# Substitutions in a minibinder against a DUF3168 domain-containing protein

The binder covers a helix, the neighbouring strands and the loops beside them on a DUF3168 domain-containing protein from Roseobacteraceae. This surface is largely nonpolar, with polar and charged side chains scattered across it. The binder is a 69-residue miniprotein that meets it mainly through two helices.

Target sequence: MLVAPLKTRLEGRVQELQGRLFTASDFMAVMESNVVPAGGVNGYLIPAGVTGVPTRGTGAISGFFTQEVRHGVSLVVLLRNVDRHGKRALDELDTFSADITAAVCGWAPDGVVGVFELQRAGVIETRHRGVLAYQFQFFITDQLRITP

Starting binder: QRYRRLTRREKERIVRRVQRAFRNFFGIDVEYDPDNLPDDVPVDDLPAYLFILLFNLGMEQVEQAALQQ

Structure prediction before any mutation:
Amino acid sequence: MLVAPLKTRLEGRVQELQGRLFTASDFMAVMESNVVPAGGVNGYLIPAGVTGVPTRGTGAISGFFTQEVRHGVSLVVLLRNVDRHGKRALDELDTFSADITAAVCGWAPDGVVGVFELQRAGVIETRHRGVLAYQFQFFITDQLRITP
Amino acid sequence: QRYRRLTRREKERIVRRVQRAFRNFFGIDVEYDPDNLPDDVPVDDLPAYLFILLFNLGMEQVEQAALQQ
Repeated sequence: MLVAPLKTRLEGRVQELQGRLFTASDFMAVMESNVVPAGGVNGYLIPAGVTGVPTRGTGAISGFFTQEVRHGVSLVVLLRNVDRHGKRALDELDTFSADITAAVCGWAPDGVVGVFELQRAGVIETRHRGVLAYQFQFFITDQLRITP
Repeated sequence: QRYRRLTRREKERIVRRVQRAFRNFFGIDVEYDPDNLPDDVPVDDLPAYLFILLFNLGMEQVEQAALQQ
């Protein structure tokens, strides 16, 4: 379970996210209500599954099976009162994005061999005026070991 | 029971639920085949996870539309 250490890391390193990181179920409640929560920043950490990386010849080794796996966690941030037309607003979005990636990428929570990496990030405008949804797809690689 | 095999009808219901919420919030229609719902995500997390999948597809649709202009 990687959500809790990621939450702690982000809240400790990105001031705008302190006390503003919520759960996947909170995210769905927001989406289904179609009502944007109060506050300028609301983030949601959503487990995004485990993906196997194809092995190259290790699967036939007698005695055990080792496979690289990726654990995904997405951060979705709802940013209220953002105007993409102003230079200051664009600089603030770039800074916010850079702070998030700097906090997470290259960092390993305790007990994990790999480090977090960014798979992709992107933004979609919402139907709510002045509200953007910014998503960061993070993953961290680990080893799956299975003895036959 | 965090993992449970879903019937086809249950999968269809989850997809329609999330697609409706996505359309209402973003104004974008994104198609998703219920047969593609993953079996390796806890049932309670499926709606939010599917929302992430739709977000990725939605970003691609917006990007493709921009390239055609």

Every structure and binding change here is computed from modelled interfaces, and none is measured. Each candidate is made from the working design, the best so far, and compared with it.

## 1. Candidate F25L+E60N

Note on F25L+E60N: predicted binding goes down. Phe25, on the binder's first helix, lies among target Met31, Asn34, Val36, Leu78, Thr126 and His128. As the binder shifts, leucine keeps Met31, Thr126 and a backbone hydrogen bond to target Arg127, and adds Phe27, but loses the rest. On the second helix, Asn60 trades a salt bridge with target Arg120 for a hydrogen bond to Gln137. Either loss could matter, and the starting binder remains the working design.

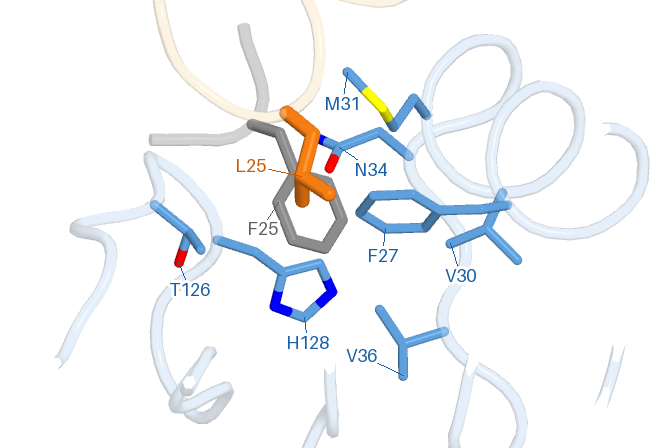
F25L near target Phe27, Met31, Asn34 and Thr126, with the old side chain gray, the new one orange and target residues blue. Each close-up shows one of several predicted models, with close polar atoms joined by dashes; the text goes by what most predictions agree on, which may be fewer bonds.

## 2. Candidate F25V+N56A

Evaluated F25V+N56A. This binder is predicted to bind far more weakly than the working design. Val25 reaches only target Met31 and Thr126, though the backbone bond survives. Ala56, on the second helix, cannot make asparagine's hydrogen bond to target Gln135. Both side chains shrink, probably leaving the interface underfilled.

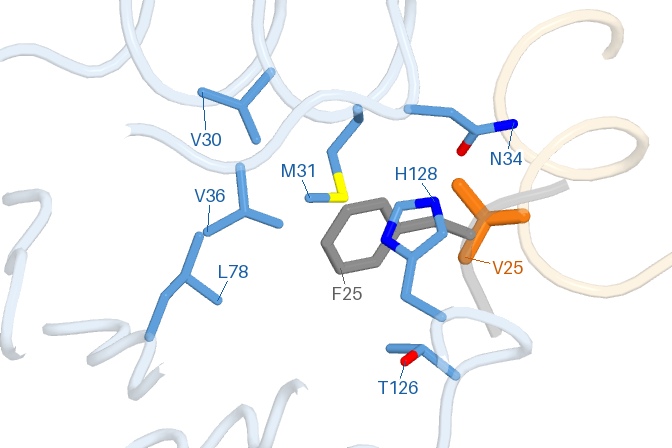
F25V with target Met31, Val36, Leu78 and Thr126.

## 3. Candidate A21K+F51R

Mutant A21K+F51R; modelled target binding is greatly diminished. Lys21 keeps alanine's contacts with target Met31 and Glu32 and adds a salt bridge to the latter. Binder Phe51 rests against target Phe27, Met28 and Met31, whereas arginine retains only Met28, and the binder moves. A charge facing this greasy patch is a plausible cost, although lysine's bulk may contribute.

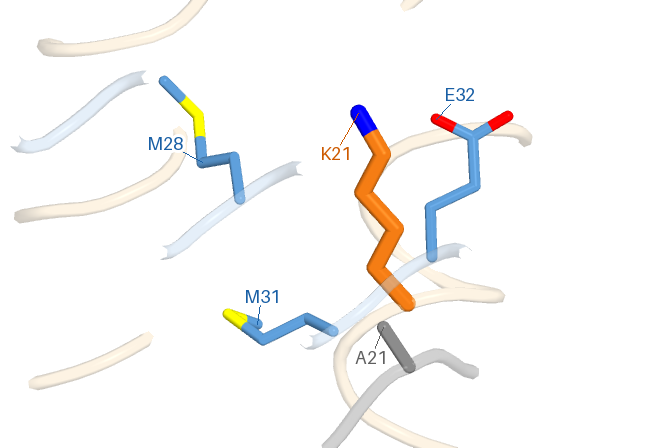
A21K beside target Met28, Met31 and Glu32.

## 4. Candidate F25V+N56P

On the matter of F25V+N56P, predicted binding suffers badly. Val25 again holds only target Met31 and Thr126, now without the backbone bond to Arg127. Pro56 makes no lasting contact with the target and, lacking an amide hydrogen, may disturb its own helix.

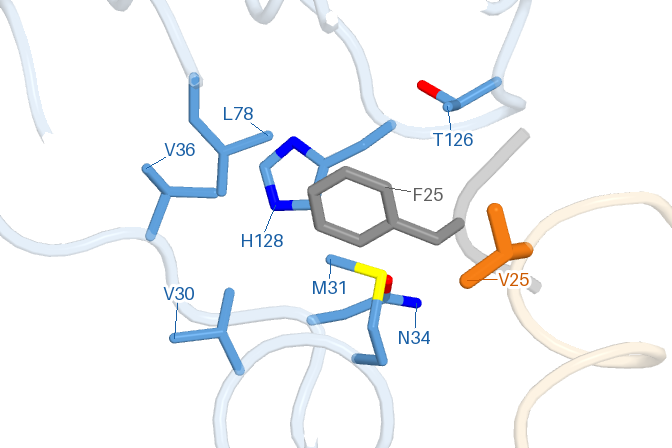
F25V amid target Met31, Asn34, Val36 and Leu78.

## 5. Candidate P47F+Y49L

The P47F+Y49L variant is likely to bind the target less avidly than the working design. Both second-helix positions keep their partners: Phe47 touches target Met28, and Leu49 touches target Ala48. Binder Phe51 loses Met28, perhaps displaced by the new ring, but the contacts do not clearly explain the decline.

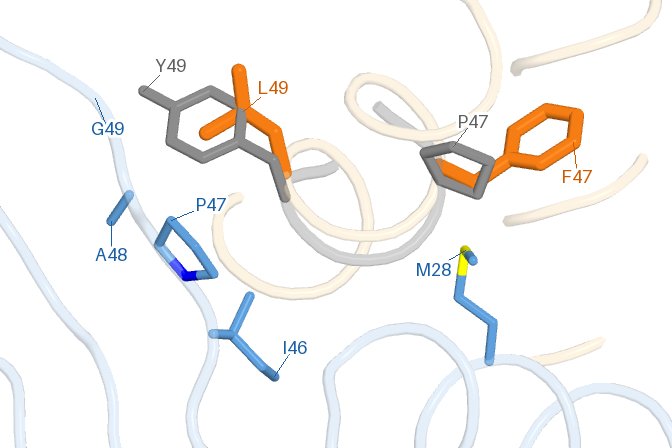
P47F and Y49L near target Met28, Pro47 and Ala48.

## 6. Candidate D40E+N56I

Relative to the working design, D40E+N56I gives an equivalent predicted binder. Asp40, on a binder strand, only grazes target Val50, and glutamate finds no stable partner. Ile56 exchanges the hydrogen bond to target Gln135 for nonpolar contact with target Ala48 as the binder repositions. That bond appears replaceable, which points toward valine as a liability in candidates 2 and 4. The working design is unchanged.

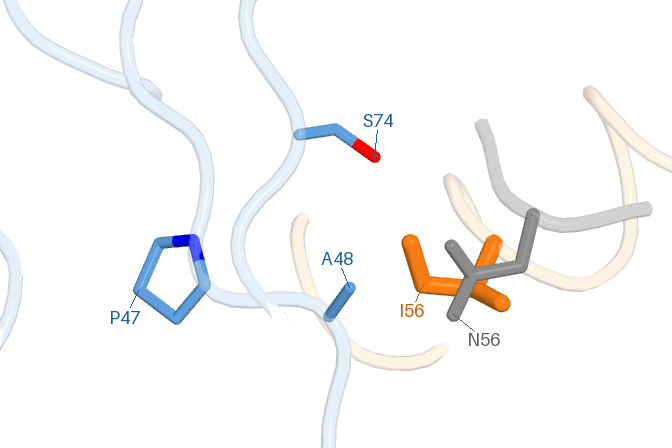
N56I near target Pro47, Ala48 and Ser74, with the old binder laid onto the new pose.

## 7. Candidate I52H+F55M

Note on I52H+F55M: predicted binding stays put. Binder Ile52 contacts target Ile46, Ser74 and Gln135; histidine keeps Ser74, reaches Ala48 and forms a hydrogen bond involving backbone with Gln135. Met55 retains phenylalanine's contacts with target Ile124 and Gln135, swapping Ala133 for Val76. A flexible nonpolar chain seems able to stand in for the ring, but neither substitution is carried forward.

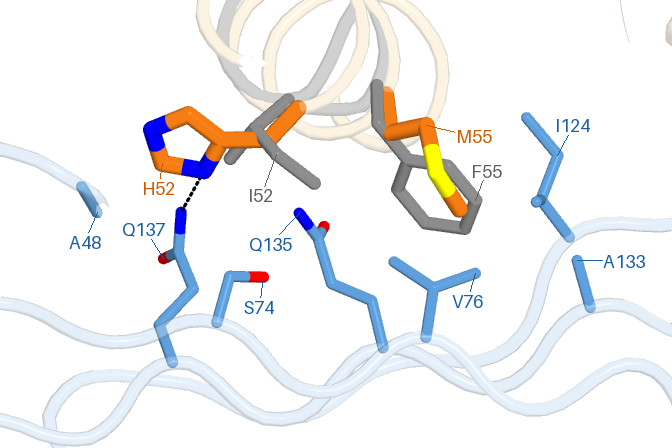
I52H and F55M with target Ser74, Val76, Ile124 and Gln135.

## 8. Candidate D40S+F55Y

Evaluated D40S+F55Y. This binder is expected to bind about as strongly as the working design. Ser40 settles against target Val50. Tyr55 stays on target Ile124 and hydrogen-bonds to the backbone of Val123, but leaves Ala133 and Gln135. Binder Phe25 also loses target Asn34, Val36 and Leu78. Gains and losses may cancel, and the working design stands.

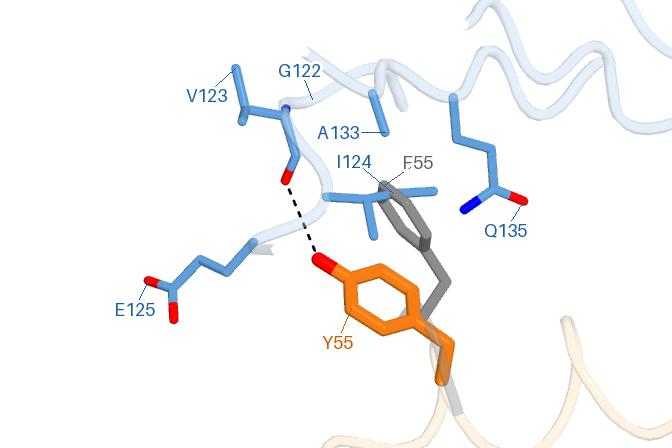
F55Y beside target Val123, Ile124 and Gln135.

## 9. Candidate R17L+F26G

Mutant R17L+F26G; computed target binding is sharply diminished. On the first helix, Leu17 touches target Met28 and Glu32 but forfeits arginine's salt bridge to Glu32, which binder Arg20 takes up. Gly26 merely brushes the target loop, where phenylalanine covered Ile124, Thr126 and Ala133. With the salt bridge replaced, the missing ring is the likelier cause.

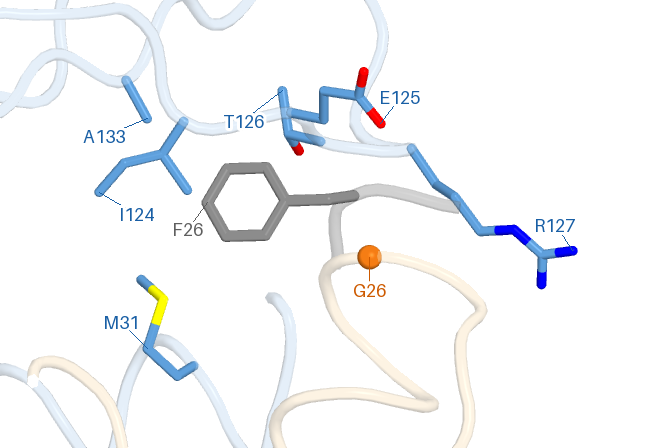
F26G near target Ile124, Thr126 and Ala133.

## 10. Candidate F55Q+M59Y

On the matter of F55Q+M59Y, predicted binding suffers heavily. Gln55 holds none of the ring's target contacts. One helical turn along, Tyr59 touches target Gln135 in place of methionine's Gly122 and Ile124. Both positions thus release Ile124, and a polar amide is probably a poor cover for this nonpolar stretch of strand.

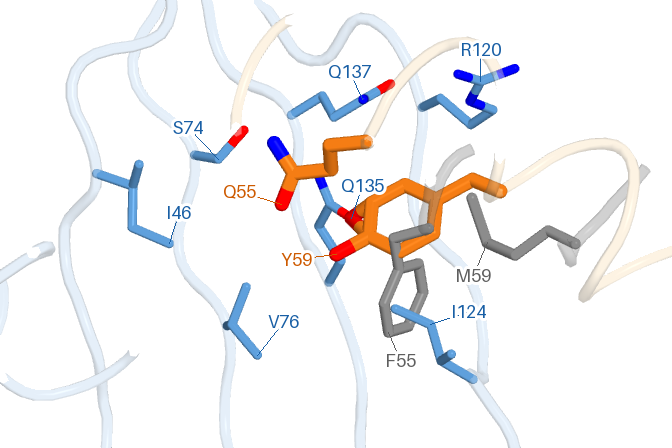
F55Q and M59Y with target Val76, Ile124 and Gln135.

## 11. Candidate N24Y+P47E

The N24Y+P47E variant is likely to bind the target more avidly than the working design. Binder Asn24 only skims target Asn34 and Arg127, whereas tyrosine lies along Glu32, Ser33 and Asn34 at the end of the target helix. Glu47 gives up proline's contact with target Met28 and gains no steady partner.

The binder also resettles: its Arg17, Phe22 and Phe25 gain target Met28, Met31 and Phe27, respectively, and its Phe55 now faces Phe27, Met31 and Ile46. The broad tyrosine ring offers a plausible explanation, though Glu47 may help the repositioning. Both substitutions enter the working design.

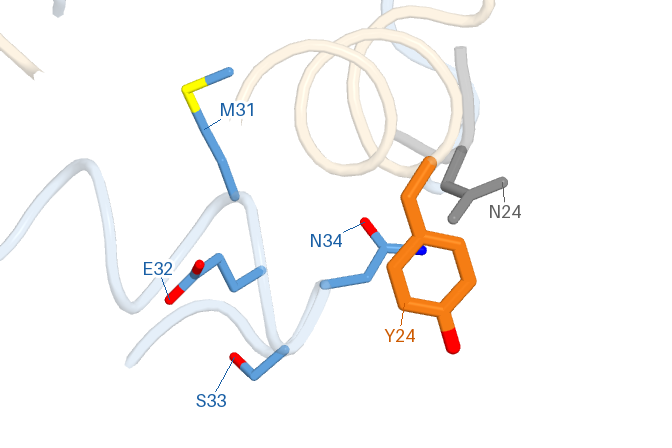
N24Y along target Glu32, Ser33 and Asn34.

## 12. Candidate F25I+F55Y

Relative to the new working design, F25I+F55Y gives a far poorer predicted binder. Ile25 keeps target Met31 and the backbone bond to Arg127 but loses Phe27, Val30, Asn34, Leu78 and Thr126. Tyr55 preserves the ring's contacts and adds a hydrogen bond to target Gln135. The damage probably lies at position 25, where a short, branched chain cannot match phenylalanine's reach.

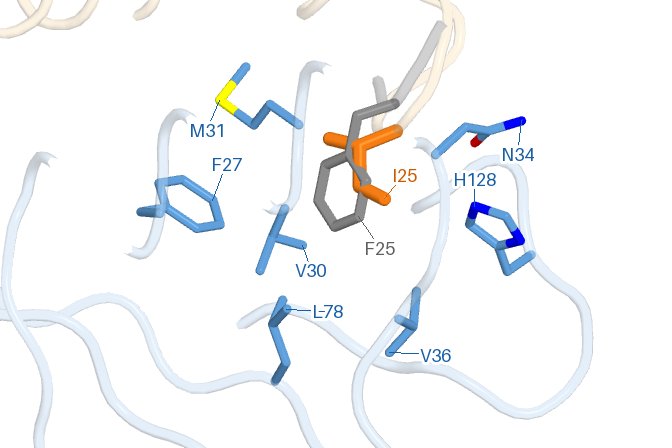
F25I among target Phe27, Val30, Met31 and Leu78.

## 13. Candidate Y24L+I52L

Note on Y24L+I52L: predicted binding goes down. Leu24 retains only Asn34 of tyrosine's target partners. Binder Ile52 now sits against target Ala24 and Pro47, and leucine keeps just Pro47. The result fits a benefit from the ring at position 24, but both positions lose coverage, so their effects cannot be separated.

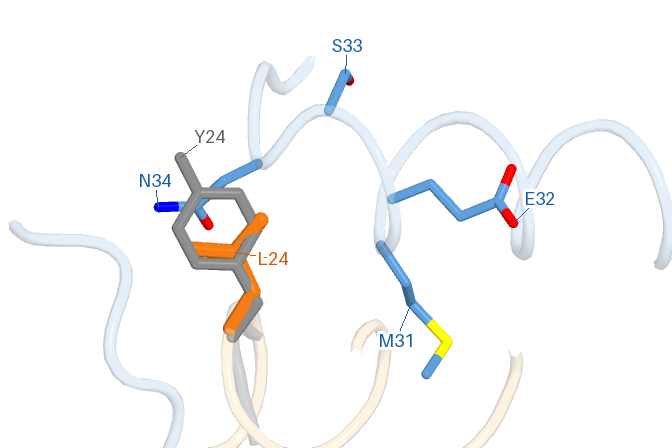
Y24L beside target Glu32, Ser33 and Asn34.

## 14. Candidate R2E+F55Q

Evaluated R2E+F55Q. This binder is predicted to bind much more weakly than the working design. Position 2, in a binder loop, stays clear of the target with either charge. Gln55 keeps target Met31 and hydrogen-bonds to the backbone of target Ala24, but loses Phe27 and Ile46. As in candidate 10, glutamine seems unable to replace a large hydrophobic group, although a longer-range charge effect remains possible.

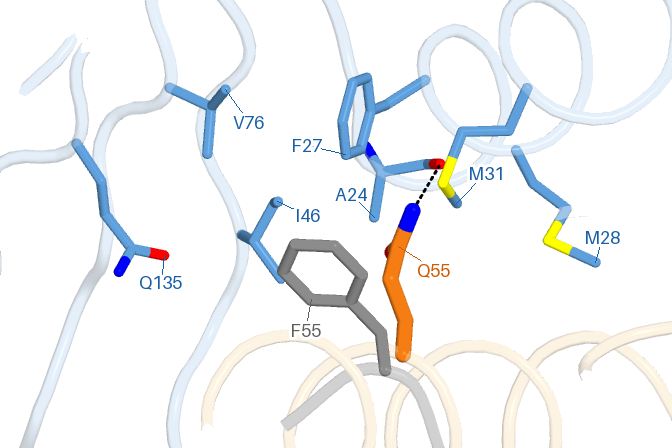
F55Q near target Ala24, Phe27, Met31 and Ile46.

## 15. Candidate F25Y+F26L

Mutant F25Y+F26L; predicted target binding is severely diminished. The variant cannot be placed reliably on the target, so its contacts are unknown. In the working design, Phe25 occupies a largely nonpolar pocket and Phe26 covers target Phe27, Met31, Ile124 and Thr126. An added hydroxyl might crowd that pocket and leucine might cover too little, but both ideas are conjecture.

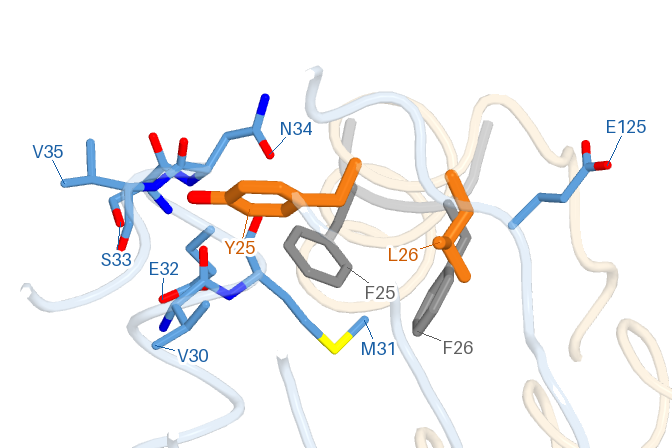
F25Y and F26L laid onto the earlier design's pose, near target Val30, Met31, Asn34 and Glu125.

## 16. Candidate F55Y+E63W

On the matter of F55Y+E63W, predicted binding improves. Tyr55 keeps target Phe27, Met31 and Ile46 while contacting and hydrogen-bonding to Gln135. Farther along the second helix, Glu63 bonded to target Gln135 and Gln137; tryptophan keeps a bond to Gln137 and spreads over Arg120, Ala121 and Gly122. Binder Glu60 regains its salt bridge with Arg120.

The flat indole probably suits a strand where alanine and glycine leave room, while tyrosine takes over the bond to Gln135. Neither is tested alone, and both join the working design.

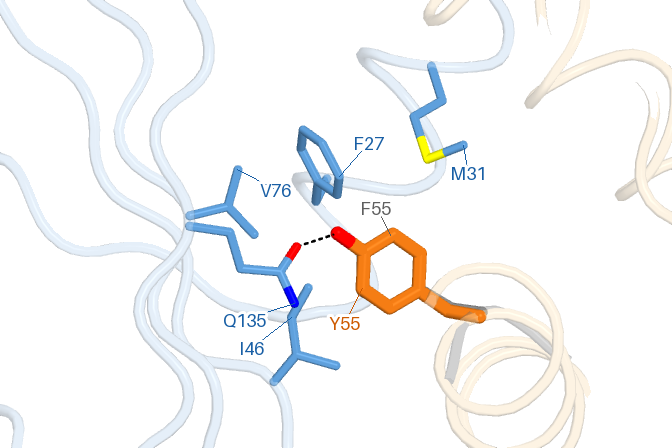
F55Y with target Phe27, Met31, Ile46 and Gln135.

## 17. Candidate F25V+V41I

The F25V+V41I variant is likely to bind the target far less avidly than the working design. Val25 keeps the backbone bond to target Arg127, but its packing shrinks to Met31. Binder Trp63 also loses its bond to target Gln137. Strand position 41 does not engage the target as valine or isoleucine, so the vacated pocket is the likely cause.

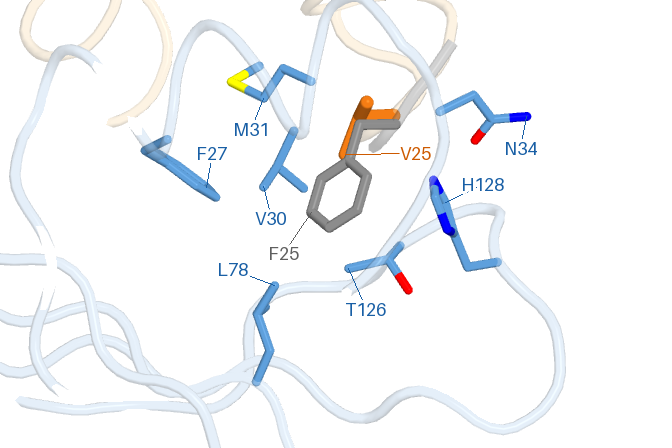
F25V with target Phe27, Val30, Met31 and Leu78.

## 18. Candidate F25V+D44E

Relative to the working design, F25V+D44E gives a much poorer predicted binder. Loop position 44 has no lasting target partner before or after. Val25 again packs only against target Met31 while keeping its backbone bond. The same decline beside a different conservative substitution strengthens the inference that the backbone bond cannot compensate for the missing ring.

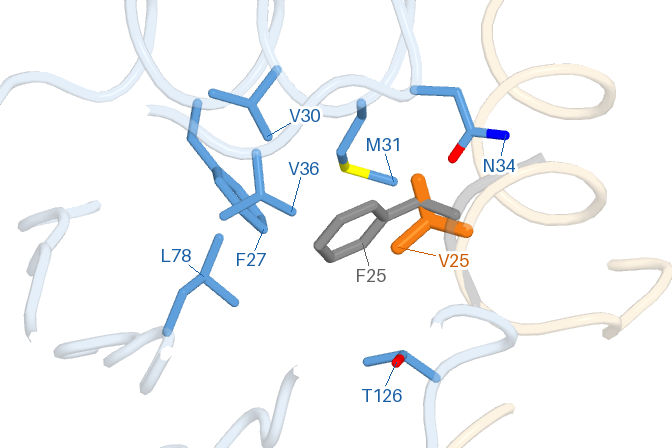
F25V amid target Phe27, Met31, Val36 and Leu78.

## What this target wants from a binder

The best design is candidate 16, carrying N24Y+P47E+F55Y+E63W. It is predicted to bind far better than the starting binder, and its interface is modelled with confidence.

Final binder: QRYRRLTRREKERIVRRVQRAFRYFFGIDVEYDPDNLPDDVPVDDLEAYLFILLYNLGMEQVWQAALQQ

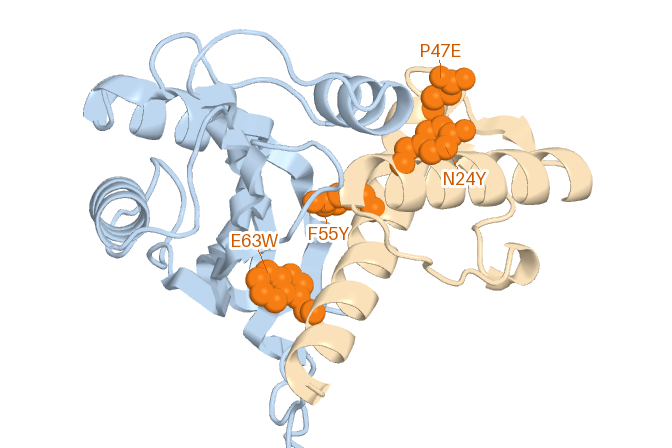
The whole final complex, with the target pale blue, the binder pale orange and the side chains that differ from the start as orange spheres.

The predictions favor an aromatic core around target Phe27 and Met31, supplied by binder Phe25, Phe26, Phe51 and Tyr55. The evidence is strongest for Phe25, which reaches toward target Val36 and Leu78 while its backbone bonds to Arg127; every candidate replacing it fares worse. Position 55 appears to need a large, mostly nonpolar side chain. Methionine is tolerated in the starting pose, and tyrosine adds a hydrogen bond to target Gln135 in the final one.

At the edges, the predictions favor broad rings: binder Tyr24 against target Asn34, and Trp63 over target Arg120 to Gly122. Binder Ile52 and Met59 add nonpolar cover, while Arg17 and Glu60 complement target Glu32 and Arg120. Glu47 accompanies a predicted gain without a lasting contact of its own.

Because all substitutions come in pairs, individual effects remain inferences. On that footing, the predictions argue against aliphatic side chains at binder position 25, glycine at 26, arginine at 51 and glutamine at 55. New polar bonds do not appear to repay lost hydrophobic packing in this core.